Biochemist: The target is a LytTR family transcriptional regulator DNA-binding domain-containing protein from Prolixibacteraceae, possibly just one domain of it.

Target sequence: MNANRMQMHESKLILSTPNYFHIVELDDIIICETTTDMKTTVCLKGGQKLCVDIPLKVIRNKIERADFFQPQDNCLVNGQYVSKVQCIQELEILLVNGQRVLVSPERKEEVRHFLKKVTRIQI

Starting minibinder: SNAYLEYFLGMSPTSLYYMLRTKYRNAERAGKPAATVAVLRTATAVAKAMKKKDKAEARRHLERLEREARGSPRFRRLARVLRAVVEKHFQ

A model of the two together, with the target as the first chain:
Amino acid sequence: MNANRMQMHESKLILSTPNYFHIVELDDIIICETTTDMKTTVCLKGGQKLCVDIPLKVIRNKIERADFFQPQDNCLVNGQYVSKVQCIQELEILLVNGQRVLVSPERKEEVRHFLKKVTRIQI
Amino acid sequence: SNAYLEYFLGMSPTSLYYMLRTKYRNAERAGKPAATVAVLRTATAVAKAMKKKDKAEARRHLERLEREARGSPRFRRLARVLRAVVEKHFQ
């Protein structure tokens, strides 16, 4: 049980791979995306991608940051890296790494509310 | 291969549609080869037809997807998985 080190984890996340542990600053995470129920790709600042055998929901539950949100069931976004939002018929988020993520219909209102509260993005 | 099937089978048609449409649009924006963009566009259309509960449309798009995927083992696998998903969904 690693519970003893959890308070040091508030700014860091430990990601186990078969070869080694990655210690990741939460502020370095742009987006986490599920590929299977058992694996997640974590995209970092600087272009590095980690593929980890940890379900997205486990990662989400360890990240207790108000600026992380889910535009789709299969991805978790760090709101710090949202650079543009399109609100025509569909809500779509552009991230600083060039990725775009459509917001699923059932999450539209909560994501709109979140983005207004962050106030980085107007309309 | 089994993990791919279970992953796709566990998604609602709406979730599947938004995931595939996101991948399609990102491939298009990134200037990926036209064949890659076409496969993702057609896969998205399969999910859209499932969302609409239109079995005939889903099968038409599956047939097109299978033709477009012929030259790529990765995309042939995607087509096989989506056929299984459609068959289970419409039962």

Structural biologist: All the structures and outcomes here are computed predictions, with no experiment behind them.

Biochemist: The first trial is F8Y/M19F. What happens?

Structural biologist: Binder F8, in helix 1, has no steady contact, and M19, in helix 2, grazes target Q72 and N74. By the score the variant is far superior, and it becomes the current lead. Y8 hydrogen-bonds to the target's T36 backbone, while F19 rests against T36 and N74. Binder K23 gains a salt bridge to target E33, and binder R74 meets D37. The added hydroxyl and ring may both help, but their shares can't be separated.

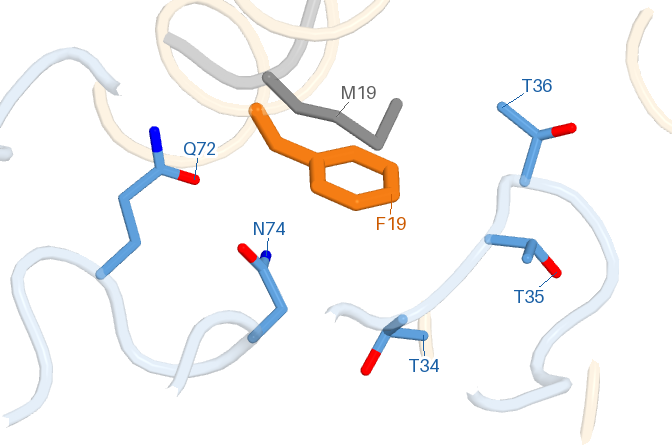
M19F beside target T36, Q72 and N74, with the old side chain gray, the new one orange and target residues blue. Here and below, any dashes link polar atoms that lie close in one sampled model; the discussion ignores those that don't recur across predictions.

Biochemist: What about A3S/F19Y?

Structural biologist: A3, in helix 1, brushes target M38, and F19 lies against T36 and N74. This one is inferior by the score. S3 packs against M38, while Y19 keeps N74 and hydrogen-bonds to the target backbone from T34 to T36. Those bonds may not repay the cost of stripping water from a hydroxyl, though S3 could also be responsible.

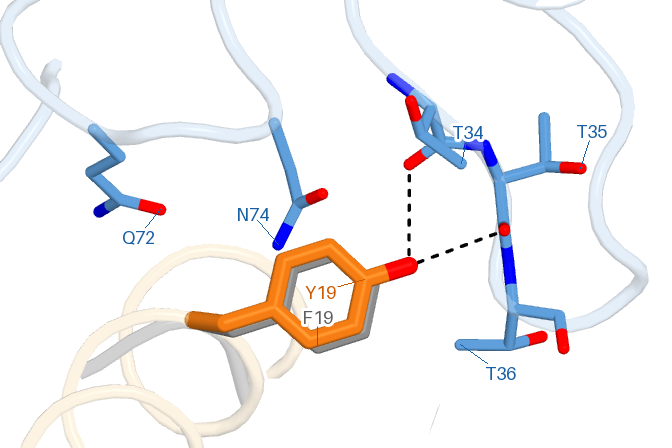
F19Y with target T34, T35, T36 and N74.

Biochemist: And Y4L/L16M?

Structural biologist: Y4, in helix 1, bonds to the target's T36 backbone and touches D37 and M38; L16, in helix 2, has no stable target contact. The pair scores as superior and is carried forward. L4 retains D37 and M38 without the hydrogen bond, and M16 stays off the target. Packing seems sufficient at position 4, but the contacts don't explain the gain.

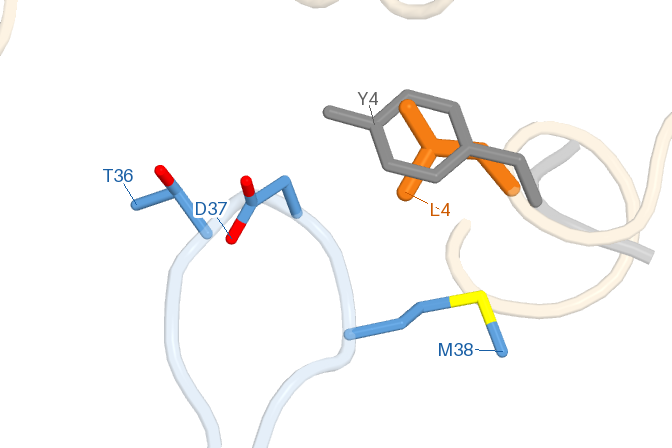
Y4L near target T36, D37 and M38.

Biochemist: How does F19N/R29Q fare?

Structural biologist: F19 covers target T34, T36 and N74. R29, in helix 2, pairs with target E92 and leans on the like-charged R100. The result is far inferior to the current lead. No reliable pose emerges, so I can't describe new contacts; trading a broad ring for a small amide plausibly removes important packing.

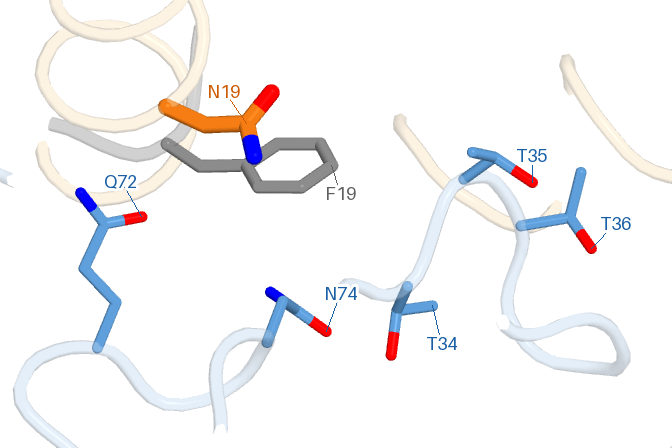
F19N alongside target T34, T36 and N74.

Biochemist: What comes of Y8M/F19V?

Structural biologist: Y8 bonds to the target's T36 backbone, and F19 sits on T34, T36 and N74. The score rates this far inferior. M8 makes no lasting contact, and V19 touches Q72 and N74, leaving both threonines. Binder S15 also trades its bond to target E106 for one to D73. Both swaps withdraw contacts around T36, a likely cause.

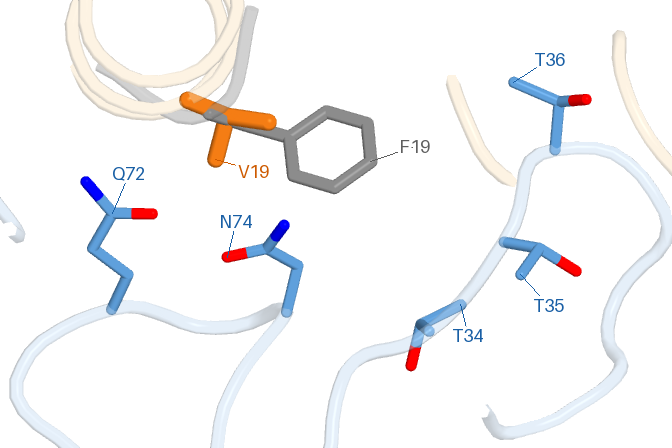
F19V amid target T34, T36, Q72 and N74.

Biochemist: And Y7F/Y18H?

Structural biologist: Y7, in helix 1, touches target T34 and M38 and hydrogen-bonds to N74. Y18, in helix 2, lies along target L102 to P105, its backbone bonded to Q72. The variant comes out inferior. F7 keeps its neighbours without the hydrogen bond; H18 keeps the Q72 bond but packs only against P105. Either the missing hydroxyl or the smaller ring could account for it.

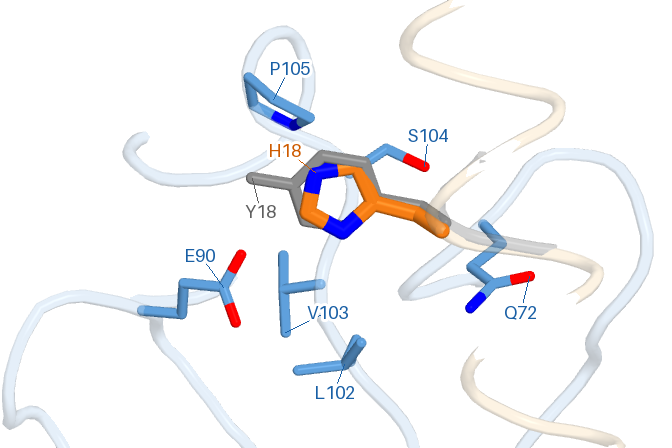
Y18H with target Q72 and L102 through P105.

Biochemist: What does Y7S/K23N do?

Structural biologist: Y7 engages target T34, M38 and N74, while K23, in helix 2, pairs with E33 and bonds to the T34 backbone. It is far inferior by the score. S7 reaches only M38, N23 only T36, and binder T22 loses target V101 and L102. The shorter side chains probably can't span the same gaps.

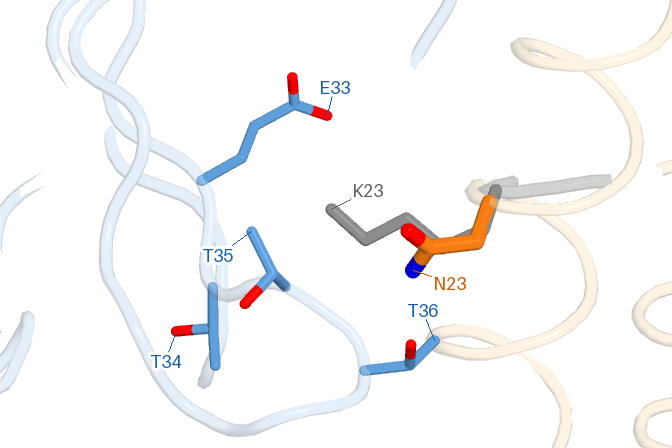
K23N facing target E33 through T36.

Biochemist: How about A3H/Y8F?

Structural biologist: A3 rests on target M38, and Y8 bonds to the T36 backbone. Against the current lead, this is far inferior. H3 has no steady contact, and F8 touches M38 instead of T36. That suggests the tyrosine hydroxyl matters, although the histidine may share the blame.

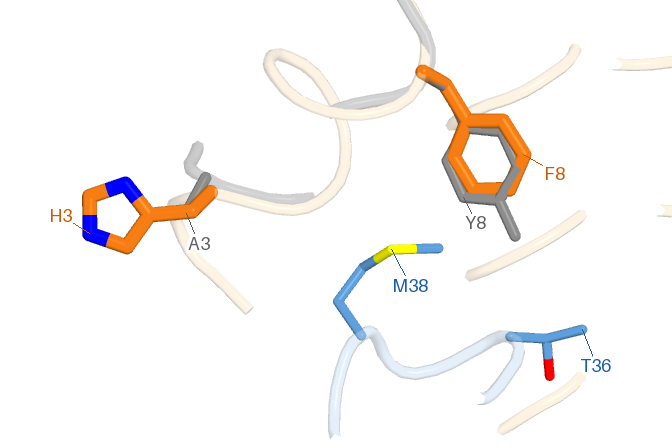
Y8F and A3H near target T36 and M38.

Biochemist: And Y7H/K23L?

Structural biologist: Y7 meets target T34, M38 and N74, and K23 holds E33 and the T34 backbone. The score puts this pair as inferior. H7 retains just M38, L23 skims E33 through T36, and binder F19 loses T36, though binder L78 picks it up. Leucine can't replace lysine's polar bonds, which may be part of the cost.

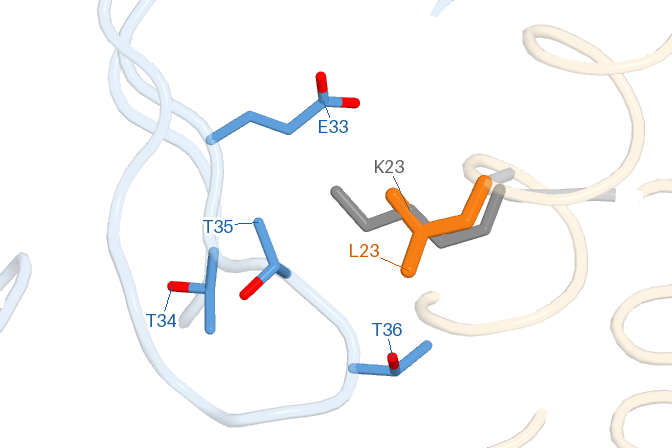
K23L beside target E33 through T36.

Biochemist: What happens with T22N/R74E?

Structural biologist: T22, in helix 2, hydrogen-bonds to target Q72 and the L102 backbone and touches V101. Binder R74, in helix 5, lies against target D37. This trial is inferior. N22 keeps only the L102 bond, and E74 hardly reaches T36 or D37. Threonine may fit more snugly, and glutamate may be repelled by the aspartate.

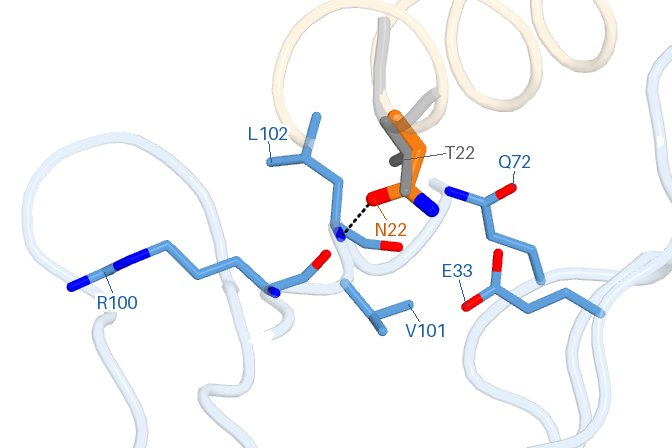
T22N with target Q72, V101 and L102.

Biochemist: And A3T/Y18W?

Structural biologist: A3 touches target M38; Y18 spans L102 to P105 and bonds to Q72. By the score, the variant is far inferior. T3 loses M38. W18 contacts E90, L102, S104 and P105 but gives up V103 and the Q72 bond. Other contacts shift along both helices, so the bulkier ring may disturb their seating.

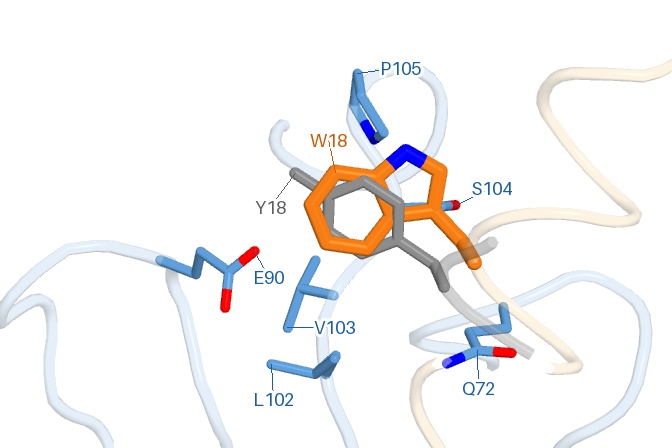
Y18W among target Q72, E90 and L102 through P105.

Biochemist: How does L4I/L20A turn out?

Structural biologist: L4 sits against target D37 and M38, while L20, in helix 2, grazes T36. It turns out far inferior. I4 keeps only M38, A20 has no steady contact, and binder Y8 and F19 both lose T36. Perhaps the leucines help position those aromatic neighbours.

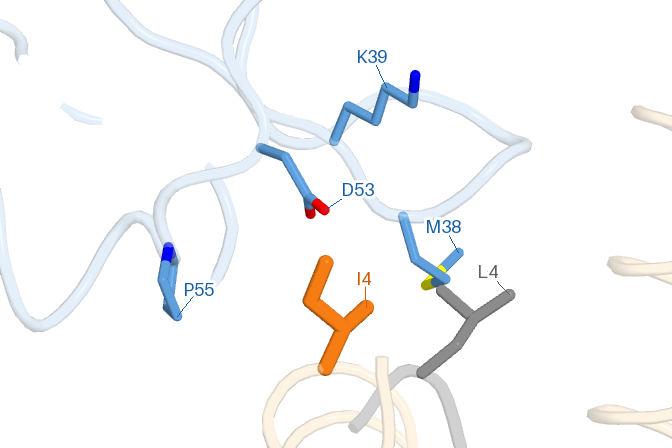
L4I near target M38, K39, D53 and P55, with the old binder laid onto the new pose.

Biochemist: What about L20F/T42S?

Structural biologist: L20 brushes target T36, and T42, in helix 3, makes no stable target contact. Superior by the score, this becomes the current lead. F20 still only brushes T36, and S42 stays clear. Binder K23 now packs against T35 and T36 and loses its E33 salt bridge. The swapped residues' contacts don't explain the gain; altered packing within the binder might.

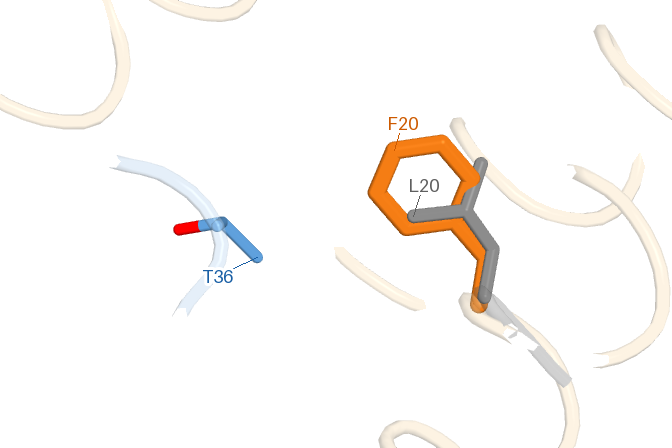
L20F next to target T36.

Biochemist: And K23S/R29K?

Structural biologist: K23 bonds to the target's T34 backbone and lies along T35 and T36; R29 leans on target R100. The pair is far inferior. S23 makes no steady contact, while K29 bonds to the G98 backbone, still near R100's positive charge. Lost reach at position 23 is a plausible cause, though it isn't isolated.

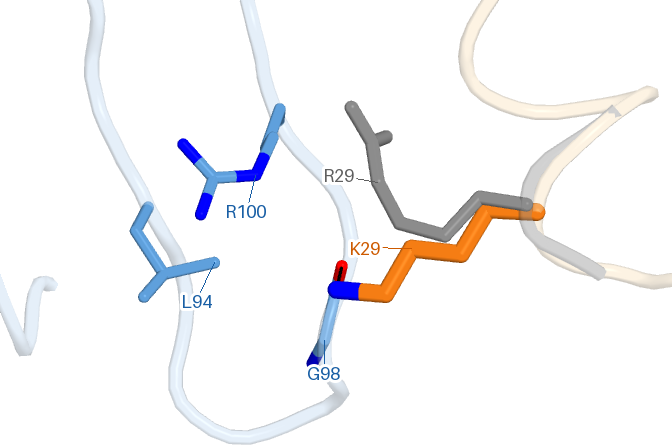
R29K with target L94, G98 and R100.

Biochemist: What does Y7S/F19Q give?

Structural biologist: Both old rings contact target T34 and N74, with Y7 also on M38 and F19 on T36. The score ranks the variant inferior. S7 keeps only M38, and Q19 touches and hydrogen-bonds to N74. That bond apparently can't make up for the surface the rings cover.

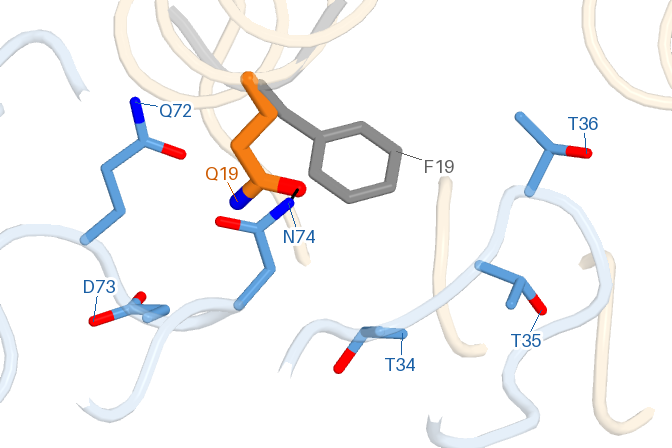
F19Q beside target T34, T36 and N74.

Biochemist: And Y18R/R74E?

Structural biologist: Y18 bonds to target Q72 and E90 and covers L102 to P105; binder R74 touches D37. This is far inferior, and the prediction settles on no dependable pose. A flexible, charged arginine may replace the flat ring poorly, and E74 could add repulsion from D37.

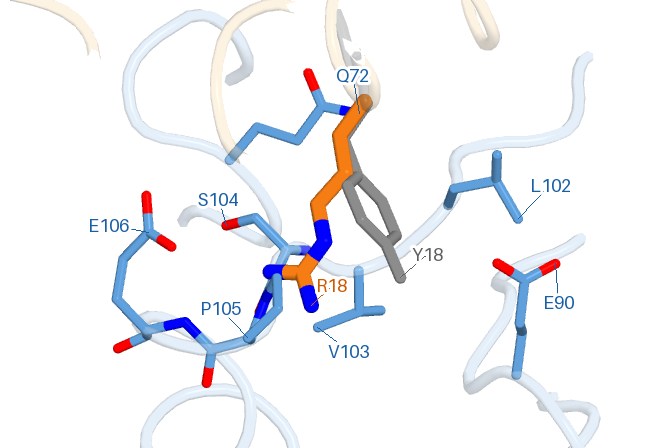
Y18R near target Q72, E90 and L102 through E106, with the variant laid onto the earlier design's pose.

Biochemist: How does R25K/R59E do?

Structural biologist: R25, in helix 2, forms a salt bridge with target E92, and R59, in helix 4, has no steady target contact. The score is essentially level, so the current lead stays. K25 preserves the bridge, E59 remains off the interface, and binder Y7 loses its bond to N74. Either positive side chain seems to serve E92.

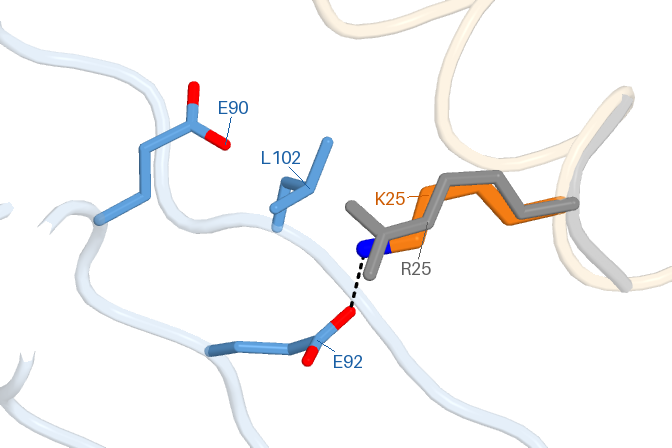
R25K with target E90, E92 and L102.

Biochemist: What about M11F/F20M?

Structural biologist: M11, in a binder loop, grazes target N74, and F20 grazes T36. The outcome is inferior by the score. F11 packs against N74, M20 still just skims T36, and binder K23 regains E33 while losing T36. This partly reverses the shift seen with L20F/T42S, hinting that F20 helps place K23.

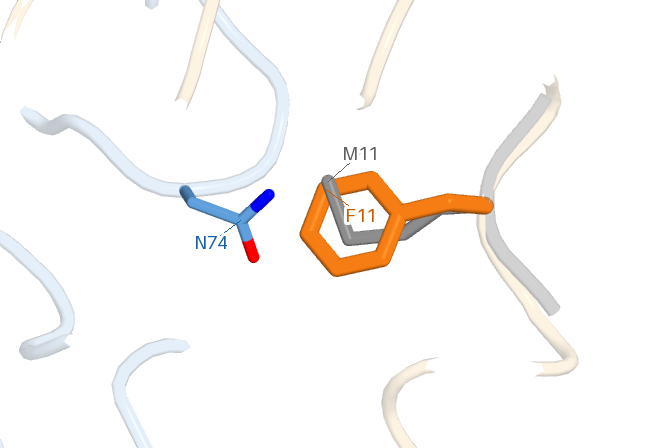
M11F beside target N74.

Biochemist: And L4Y/Y7P?

Structural biologist: L4 touches target D37 and M38, and Y7 meets T34, M38 and N74. The variant scores as far inferior. Y4 has no steady contact, P7 touches only T34, and binder Y8 loses its T36 bond. Since Y4 reaches the target in an earlier lead, I suspect proline distorts helix 1.

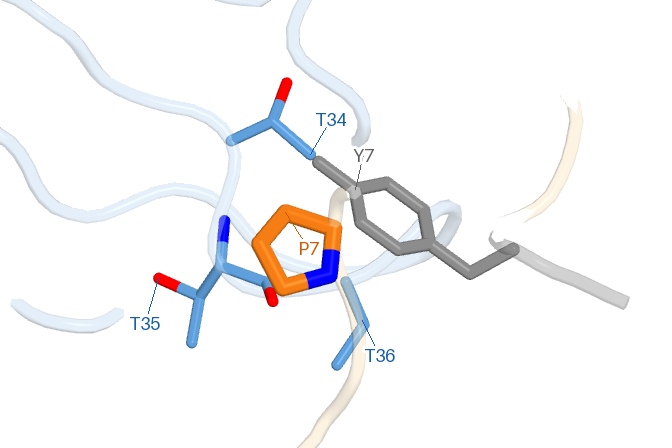
Y7P near target T34, T35 and T36, with the old binder laid onto the new pose.

Biochemist: Which design is best overall?

Structural biologist: The one carrying Y4L/F8Y/L16M/M19F/L20F/T42S, which is far superior to the start by the score and has a confidently predicted interface.

Its sequence: SNALLEYYLGMSPTSMYYFFRTKYRNAERAGKPAATVAVLRSATAVAKAMKKKDKAEARRHLERLEREARGSPRFRRLARVLRAVVEKHFQ

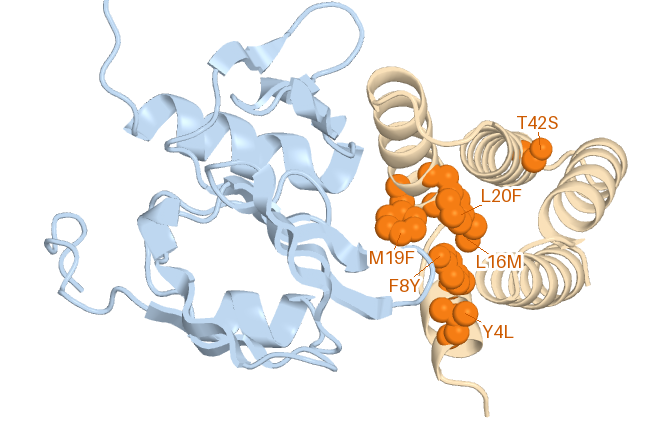
The whole final complex, with the target pale blue, the binder pale orange and side chains differing from the start as orange spheres.

Biochemist: So what does this target want from a binder?

Structural biologist: Swaps come in pairs, so single-position preferences are inferences. Around target T34 to M38 and N74, the predictions favor binder L4 and F19 for packing, tyrosines at 7 and 8 for hydrogen bonds, and a long lysine at 23, perhaps supported by F20. Along target V101 to P105, they favor Y18's ring and T22's compact, hydrogen-bonding side chain, with positive residues at 21 and 25 facing target E90 and E92.

They disfavor shrinking binder positions 7, 20 or 23, removing the hydroxyl at 8, replacing Y18 with histidine, tryptophan or arginine, and making 19 smaller or more polar. Proline in helix 1 and a negative charge facing target D37 also look best avoided.